# Mutating a nanobody against a grass OTU enzyme

The target is ubiquitin thioesterase OTU from Poaceae, possibly a single domain of it: MASAEVPVDNNIDSTQPAESSANLSHGKKVFTDYSVTGIPGDGRCLFRSVAHGACIRSGKPIPNEDLQRKLADELRTMVADEFIKRRAETEWFVEGDFDTYVSQIRKPHVWGGEPELFMASHVLQMPITVYMHDKEAGGLIAIAEYGQEYGTEAPIQVLYHGYGHYEALQIPGKGGPRSRL

The binder starts as this nanobody, numbered sequentially along its chain: EVQLVESGGGVVQPGGSLRLSCAASGFTIRRYQMYWYRQAAGIERELIASIAGPRYINYVDSVKGRFTISRDNSENTMYLQMNSLRAEDTGLYYCARSLFPGAIITGTLHENYAYWGQGTLVTVSS

In silico complex, binder last:
């Protein structure tokens, strides 16, 4: 049996250290230096994570548990109201009754998802970036960006775990407190 | 199973027109942000147009006024009407779907976190 054709000489290029590609995945940045603030899995995690990030972005103190919960519940209510205000722009994804969808989101322990992040960006008038850990890339990658019309600097950063859970995230130099004027 | 199948590519002269189709199965396109990307030889895929909900449509500057993205929810199919084609429009055209329904993503998709079709080739040459 004849062996395959002579291998392609790309092996010369393969002697380059893989380190130069470690910070990119398919041409997109990979972040390995970051911190995560743990968020309770009580059905508020999306709203808690966004509220935490909004505080950081605004240069405000990190909220304690009671304040974080209160801010999360307030944000939830405002997001539900924003769905209604923007009904023409938001009902397109709903497979059932729109008013029923919104009434479910108002409940304190109902899980939020990407549509609620989109609305939260409008409520807060702040950009939000969703990150996920990618095992292949060995770090965090951005998988969604909302609210870029409100600016692209210092977005609220959230980490999505792939199981409906969100946590607050800080990547140095990306989403820290905004400079004061 | 989520599948996206592009069709309608071909060879066309400069100034000509083509209409691409993206037939979707395994999900309802109405609920998702959908995209057209293209890839010229030796270049990374580039976003050219996206559509979401009743009113969100976005184009890159190089195709504005020449290309029209649309969809037919009853046929579960997205389209790209390409007019006034130029040599630089040559490339492999992909349709793509975002991971999650009900949101409009303003950034570029990461290749591993979207669903992609196989592509359809458009060649603009005299």
């Amino acid at each position: 049996m004849a062996s395959a054709e002579v291998p392609v000489d790309n092996n010369i290029d393969s002697t380059q250290p893989a380190e130069s590609s470690a910070n990119l995945s398919h041409g997109k940045k990979v972040f390995t230096d970051y911190s995560v603030t743990g968020i309770p899995g009580d059905g508020r995690c999306l709203f808690r994570s966004v509220a935490h990030g909004a505080c950081i972005r605004s240069g405000k103190p990190i909220p304690n548990e009671d304040l974080q919960r209160k801010l999360a519940d307030e944000l939830r209510t405002m997001v539900a109201d924003e769905f209604i205000k923007r009904r023409a722009e938001t009902e397109w994804f709903v497979e059932g009754d729109f008013d029923t969808y919104v009434s479910q989101i108002r409940k304190p322990h109902v899980w939020g998802g990407e549509p609620e992040l989109f609305m939260a960006s409008h409520v807060l008038q702040m950009p939000i970036t969703v990150y996920m850990h990618d095992k292949e890339a060995g770090g965090l990658i951005a998988i969604a960006e909302y609210g870029q019309e409100y600016g692209t600097e210092a977005p609220i950063q959230v980490l999505y775990h792939g199981y409906g859970h969100y946590e607050a995230l800080q990547i140095p130099g990306k989403g820290g407190p905004r400079s004061r004027l | 199973e989520v599948q996206l199948v592009e069709s309608g590519g071909g060879v066309v002269q400069p100034g000509g027109s083509l209409r691409l189709s993206c037939a979707a199965s395994g999900f309802t396109i109405r609920r998702y942000q959908m995209y057209w990307y293209r890839q010229a030889a030796g270049i990374e895929r580039e976003l050219i147009a996206s559509i979401a909900g009743p009113r969100y449509i976005n184009y890159v500057d190089s195709v504005k006024g020449r290309f029209t993205i649309s969809r037919d929810n009853s046929e579960n199919t997205m389209y790209l009407q390409m007019n006034s084609l130029r040599a630089e429009d040559t490339g492999l055209y992909y349709c793509a779907r975002s991971l999650f329904p009900g949101a409009i993503i303003t950034g570029t998709l990461h290749e591993n976190y979207a669903y992609w079709g196989q592509g359809t080739l458009v060649t603009v040459s005299s």

All structures and binding effects here are model predictions, and experiments might show something different.

## The CDR1 arginines and the CDR3 loop

The first step pairs R30Y with I105M, and the prediction is that they weaken binding severely. In the starting binder, Arg30 hydrogen-bonds to the backbone of target Trp92 and Val94, while Ile105 rests against Ala144 and Tyr146 on a target strand. The variant cannot be placed on the target with confidence, so neither mutation can be singled out. The starting design remains the parent sequence, the best so far and the basis for the next step.

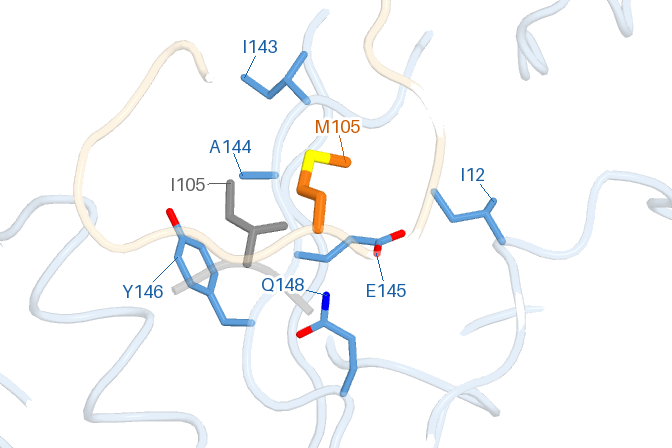
Binder mutation I105M, with the old side chain in gray, the new one in orange, and target residues including Ala144 and Tyr146 in blue. Only one of the repeated predictions is pictured each time, with dashes for its possible hydrogen bonds; the text follows the consensus of the predictions, so the two can differ.

The variant with R31L and I104W, modelled against the target, shows a large loss in affinity and is dropped. Binder Arg31 forms a salt bridge with target Glu95 and a hydrogen bond to the backbone of target Phe93, and binder Ile104 leans on target Phe118. A leucine side chain cannot make those polar contacts, and tryptophan may be too bulky for its site. With no reliable structure for the variant, either explanation is possible.

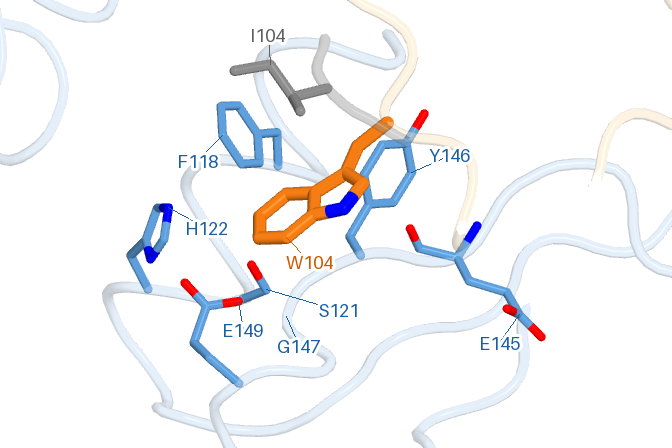
I104W near target Phe118, His122 and Tyr146, with the variant laid onto the parent's pose.

Relative to the parent sequence, R31K with H110T is predicted to make a far poorer binder, and it is set aside. Lysine keeps the charge of binder Arg31 but lacks its broad, hydrogen-bonding guanidinium group. Threonine removes the ring of binder His110, which hydrogen-bonds to target Ser25 and touches target His26, Lys28 and Ile141. No convincing complex emerges to show which change matters more.

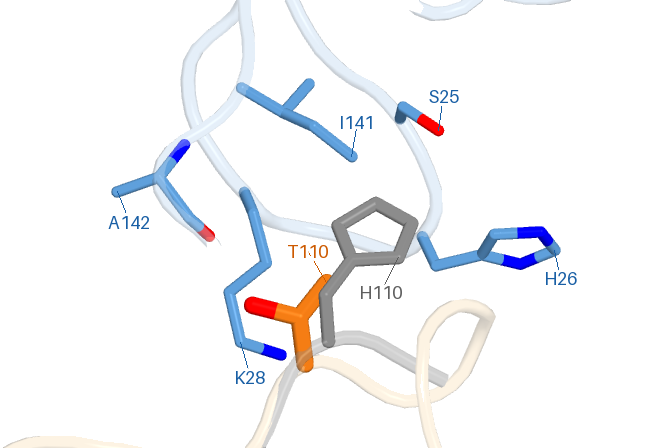
H110T near target Ser25, His26, Lys28 and Ile141, with the variant overlaid on the parent's pose.

After Y32I and G102I, the computed affinity is much lower, so the parent stays. Binder Tyr32 only grazes target Trp92, and binder Gly102 has just faint contact with target Trp92, Phe93, Pro115 and Phe118. These light contacts do not explain the loss, and the variant's placement is uncertain. Crowding or a change in loop shape could be responsible.

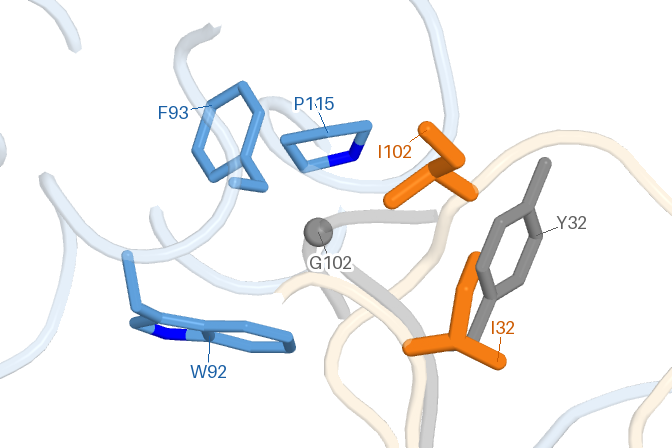
Y32I and G102I near target Trp92, Phe93 and Pro115, with the variant laid onto the parent's pose.

## Around target Glu114 and Pro115

The expectation for F100N is that it strengthens binding. Binder Phe100 lies against target Glu114 and Tyr160, whereas Asn100 stays against Glu114 and also hydrogen-bonds to it. An amide can donate a hydrogen bond to a carboxylate, which probably makes it a better neighbor than a phenyl ring.

Elsewhere, binder Thr106 gains contact with target Phe118, binder Asn112 settles against target His26, and the backbone of binder Leu109 bonds to target Lys28. Binder Ala103 loses touch with target Tyr146. F100N is carried into the parent sequence.

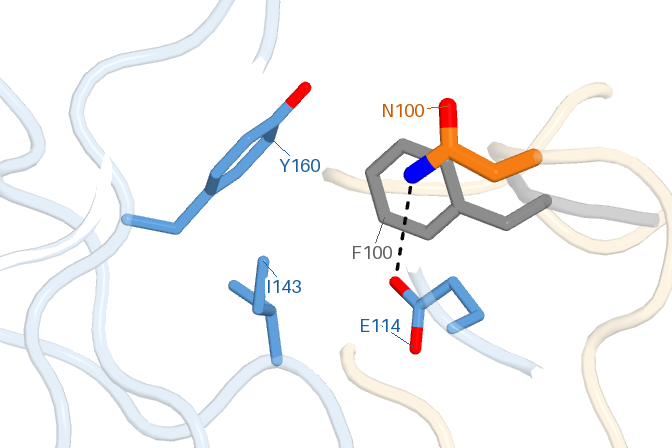
F100N with target Glu114, Ile143 and Tyr160.

Variant G102S, assessed against the target, gives a large predicted loss in affinity and is discarded. Binder Gly102 just brushes target Trp92, Phe93 and Pro115, yet adding even serine's small side chain leaves no dependable binding geometry. The site may have no spare room, or the loop may need a backbone shape that favors glycine. Either reading also fits the earlier pair containing G102I.

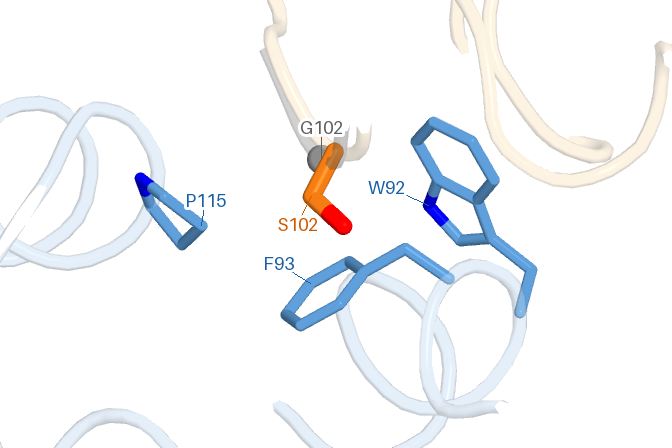
G102S beside target Trp92, Phe93 and Pro115.

## CDR1 and CDR2 along the target's Trp92 helix

Compared with the parent sequence, R30V with R31F makes a much poorer binder in the model, and the pair is not kept. The binder's arginines hydrogen-bond to the target backbone from Trp92 to Val94, and Arg31 pairs with target Glu95. This is where a target helix ends, and the exposed carbonyls at such ends generally suit positively charged donors. Valine and phenylalanine offer neither charge nor side-chain donors, which may be why no clear complex is found.

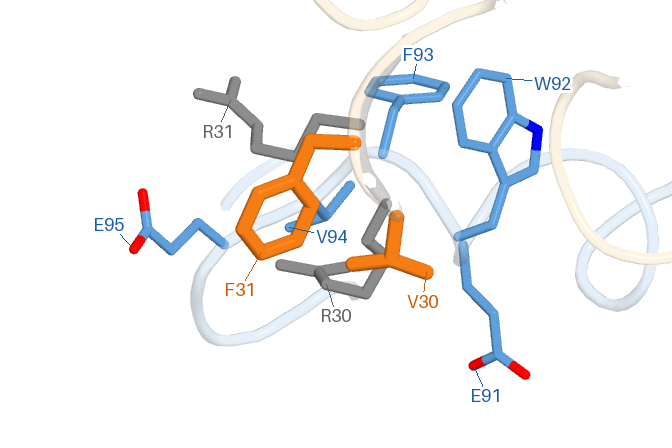
R30V and R31F beside target Trp92, Phe93, Val94 and Glu95.

After Y56Q, the predicted affinity is about the same, and the parent keeps its tyrosine. Binder Tyr56 hydrogen-bonds to target Glu89 and lies against both it and target Phe118. Gln56 only skims target Glu89 and Trp92, and binder Arg55 also loses its contact with Glu89. Since shedding these interactions costs so little, they probably contribute less than the structure suggests.

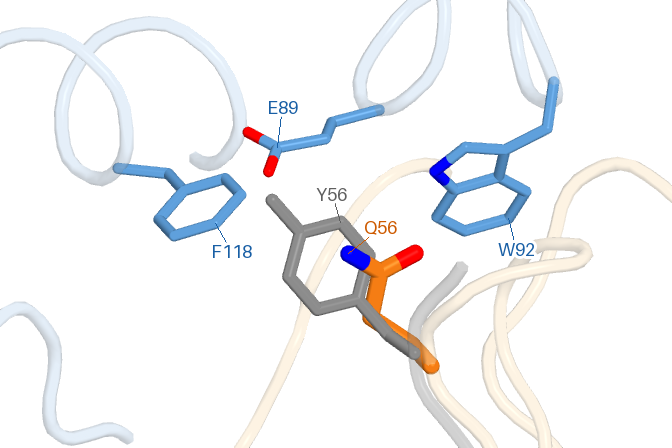
Y56Q with target Glu89, Trp92 and Phe118.

The prediction for G53I is that it weakens binding sharply, so it is left behind. Binder Gly53 makes only glancing contact with target Trp92, but its neighbors Ala52 and Pro54 both press against that tryptophan. A branched side chain between them could disturb the fit or strain the turn, although the variant's structure is too uncertain to tell.

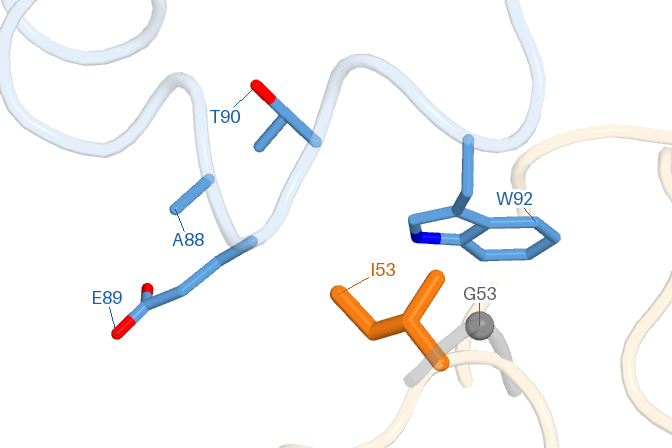
G53I near target Ala88, Glu89 and Trp92, with the variant overlaid on the parent's pose.

## CDR3 at target Glu114 and the Glu145 strand

Variant S98R, modelled against the target, shows a loss in affinity. Binder Ser98 has no consistent contact with the target, while Arg98 reaches a salt bridge with target Glu114. Binder Ala103 also regains target Tyr146, and binder Tyr113 bonds to the backbone of target His133.

However, binder Ala52, Arg55 and Ile104 lose their contacts with target Trp92, Glu89 and Phe118, respectively. The new charge pair apparently does not repay the packing lost elsewhere, and Ser98 stays.

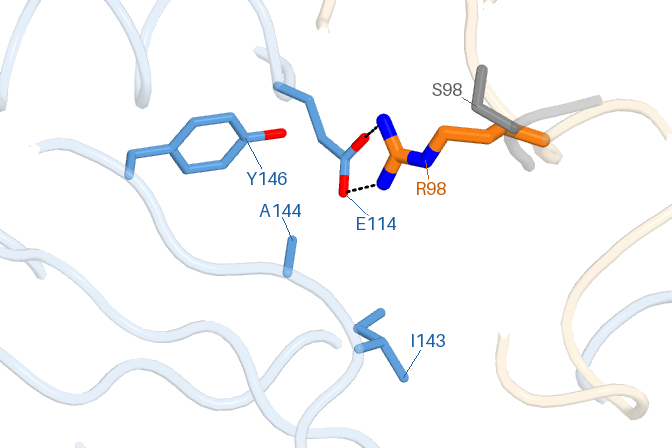
S98R with target Glu114, Ile143, Ala144 and Tyr146.

Relative to the parent sequence, G53L with A103V is expected to make a far poorer binder, and neither is kept. Binder Ala103 sits against target Glu114, binder Gly53 lies at the edge of target Trp92, and the variant has no trustworthy placement. The G53I result makes the lost glycine a plausible cause, but the effect of Val103 cannot be separated from it.

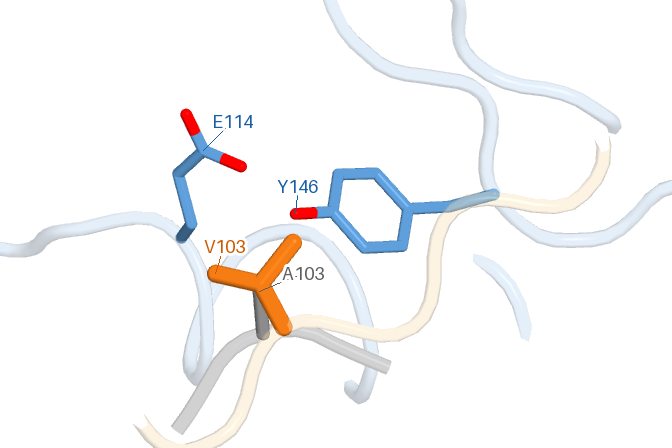
A103V beside target Glu114 and Tyr146.

After G107R, the computed affinity is essentially unchanged. Binder Gly107 shares a backbone-to-backbone hydrogen bond with target Glu145, and Arg107 instead lies against that glutamate and forms a salt bridge. Meanwhile, binder Ile105 loses target Tyr146, and binder Thr106 loses target Phe118 and a bond to the backbone of target Gly147. Gains and losses seem to cancel, and the parent retains Gly107.

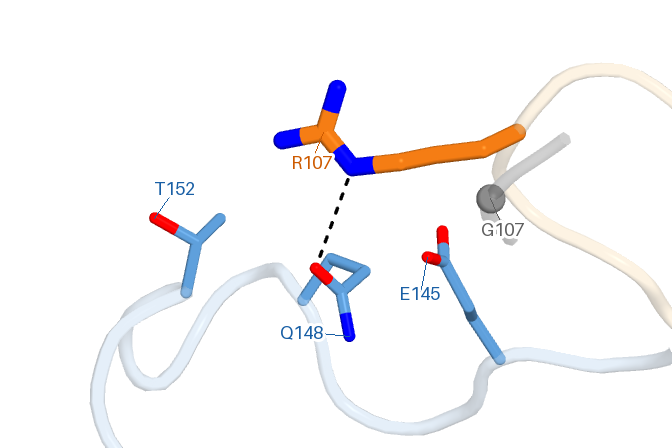
G107R with target Glu145, Gln148 and Thr152.

## Back to target Trp92 through Glu95

The forecast for R31E with T108R is that they weaken binding greatly, so the parent is unchanged. R31E puts a negative charge where binder Arg31 pairs with target Glu95, probably turning attraction into repulsion. Binder Thr108 bonds to target Glu145 through its backbone, and an arginine there might also disturb the loop. The variant yields no credible complex that could distinguish these effects.

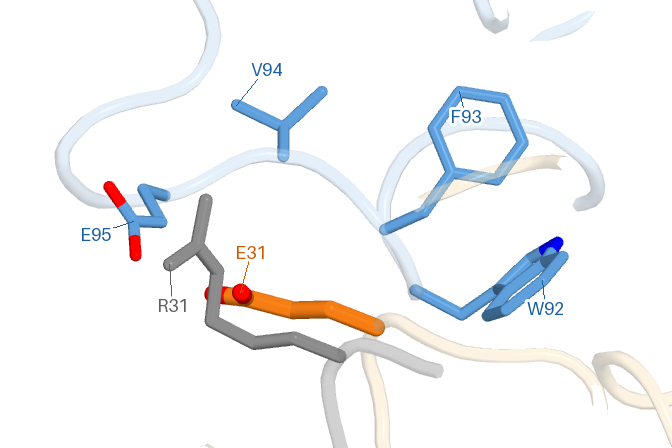
R31E beside target Trp92, Phe93, Val94 and Glu95.

Variant R30W, evaluated against the target, comes out with a predicted loss in affinity and is rejected. The hydrogen bonds from binder Arg30 to the backbone of target Trp92 and Val94 disappear, and Trp30 hardly reaches Trp92. Farther away, binder Thr106 loses target Phe118, and binder Leu109 and Tyr113 lose their hydrogen bonds to target Lys28 and Asp134, respectively. This single mutation suggests that position 30 needs a flexible donor more than bulk, in line with the earlier pairs containing R30Y and R30V.

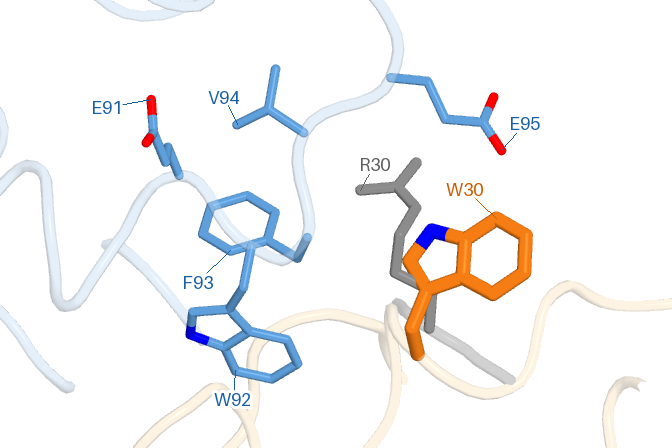
R30W beside target Glu91, Trp92 and Val94.

## CDR3 at target Phe118, His26 and Asp134

Relative to the parent sequence, I104M with Y113F is predicted to make a better binder. Binder Met104 nestles against target Trp92 and Phe118, as Ile104 does in the parent. Binder Phe113 keeps the tyrosine's contacts with target Met132, Asp134, Ile141 and Ile143, but gives up its hydrogen bond to Asp134.

Binder Asn112 now bonds to target Asp134 and Glu136, and the backbone of binder Thr108 to target Lys28, while binder Arg55, Ile105 and Thr106 lose some packing. Flexible methionine may fit the aromatic patch better, or removing the hydroxyl may free Asp134 for Asn112. Neither mutation is tested alone, and both join the parent sequence.

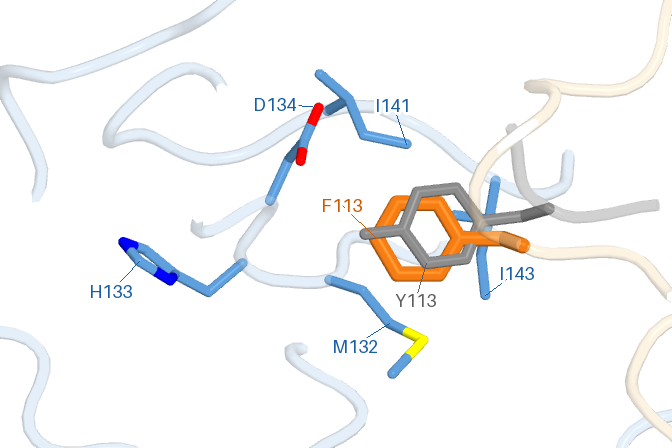
Y113F among target Met132, Asp134, Ile141 and Ile143.

After H110S, the modelled affinity is roughly the same, so His110 stays. Binder His110 hydrogen-bonds to target Ser25 and also contacts target His26, Lys28 and Ile141. With Ser110 the binder shifts on the target, still touching Lys28 and now bonding to the backbone of target Ala142. The position seems to tolerate a small polar residue. That hints that R31K drives the earlier loss with H110T, though both the substitution and the parent differ here.

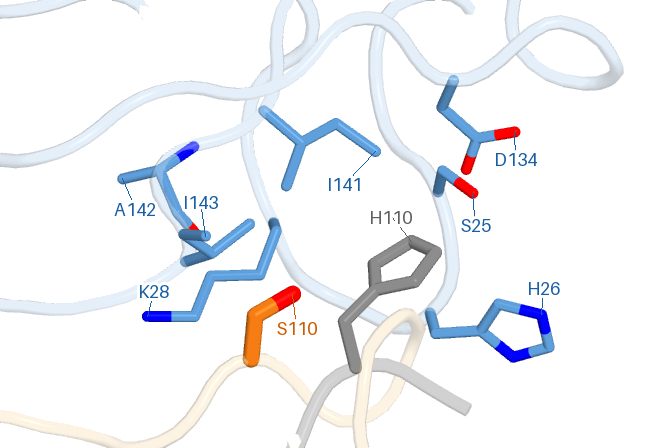
H110S with target Ser25, His26, Lys28, Ile141 and Ala142.

The prediction for F113K is that it strengthens binding. Binder Lys113 keeps the ring's contacts with target Met132, Asp134, Ile141 and Ile143, and adds a salt bridge to Asp134. Lysine seems to suit this mixed surface because its hydrocarbon stem can lie along the nonpolar residues while its charged tip meets the acid.

Next door, binder Asn112 gains hydrogen bonds to target Ser25 and His26 and rests against Asp134. Binder Thr108 loses its bond to target Lys28, and binder His110 its contact with target His26. F113K is carried forward.

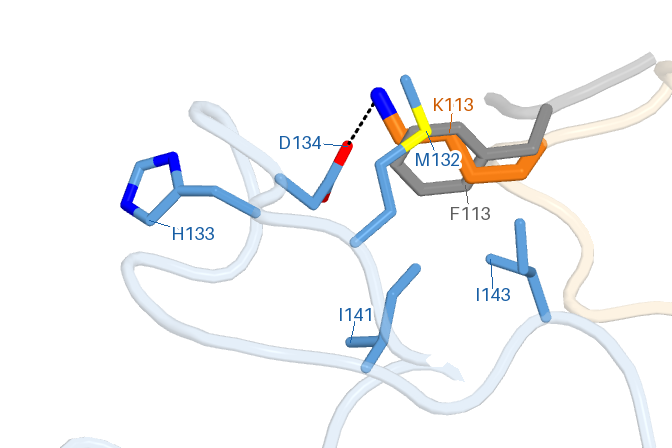
F113K among target Met132, Asp134, Ile141 and Ile143.

Variant K113V, modelled against the target, shows a large loss in affinity and is dropped. Binder Val113 makes no lasting contact, so both the salt bridge and the packing of Lys113 are gone. The binder shifts, and its His110 lets go of target Ser25 and Lys28. New contacts from binder Leu109 to target Glu145 and from binder Asn112 to target Ile143 do not appear to compensate. Valine is probably too short for a patch that tyrosine, phenylalanine and lysine all reach.

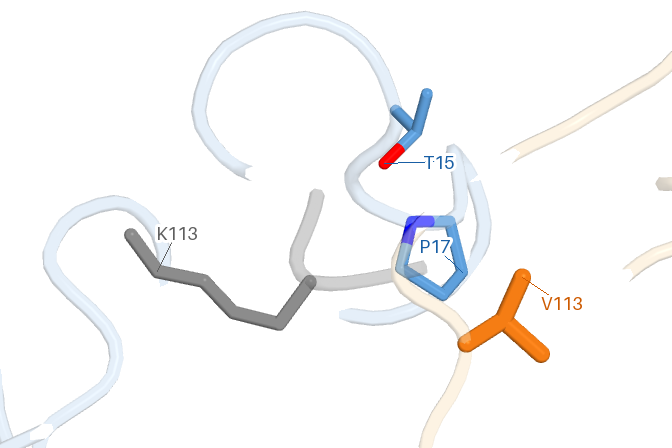
K113V with target Thr15 and Pro17, showing the parent binder laid onto the new pose.

## The whole interface

The best design carries F100N, I104M and Y113K, the last reached by way of phenylalanine. It is predicted to bind far better than the starting nanobody, with moderate confidence in the modelled interface.

Its sequence is: EVQLVESGGGVVQPGGSLRLSCAASGFTIRRYQMYWYRQAAGIERELIASIAGPRYINYVDSVKGRFTISRDNSENTMYLQMNSLRAEDTGLYYCARSLNPGAMITGTLHENKAYWGQGTLVTVSS

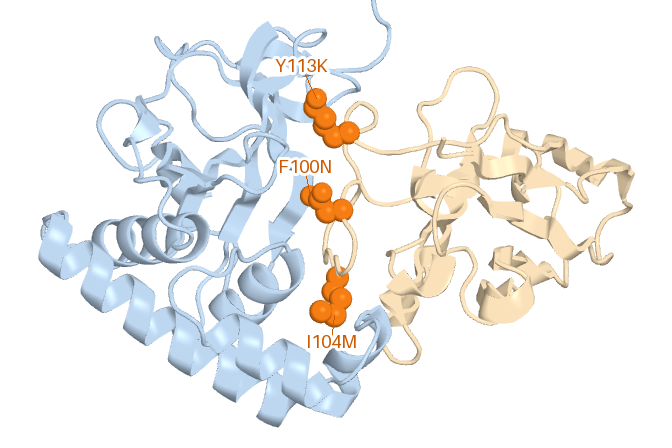
The whole final complex, with the target in pale blue, the binder in pale orange, and side chains that differ from the start as orange spheres.

The predictions favor hydrogen-bond donors and positive charges that meet the target's acids without costing packing. On the binder, that means asparagine at 100 for target Glu114, and lysine at 113 to reach target Asp134 across Met132, Ile141 and Ile143. They also favor keeping binder Arg30 and Arg31 against the target's Trp92 to Glu95 stretch, although Arg31 is only ever changed alongside another residue.

Target Trp92 and Phe118 appear to want close nonpolar partners, which binder Ala52, Pro54 and Met104 supply. Binder Ile105 and Thr106 hold the target's Glu145 strand through packing and backbone hydrogen bonding, and binder Asn112 links target Ser25, His26 and Asp134. Binder positions 56, 107 and 110 each accept the one substitution tried there alone, without a predicted gain.

The predictions argue against replacing binder Gly53 or Gly102, trading the CDR1 arginines for hydrophobic or acidic residues, or shortening position 113 to valine. They also give no reward for the added salt bridges at binder positions 98 and 107, where existing packing is lost in the exchange.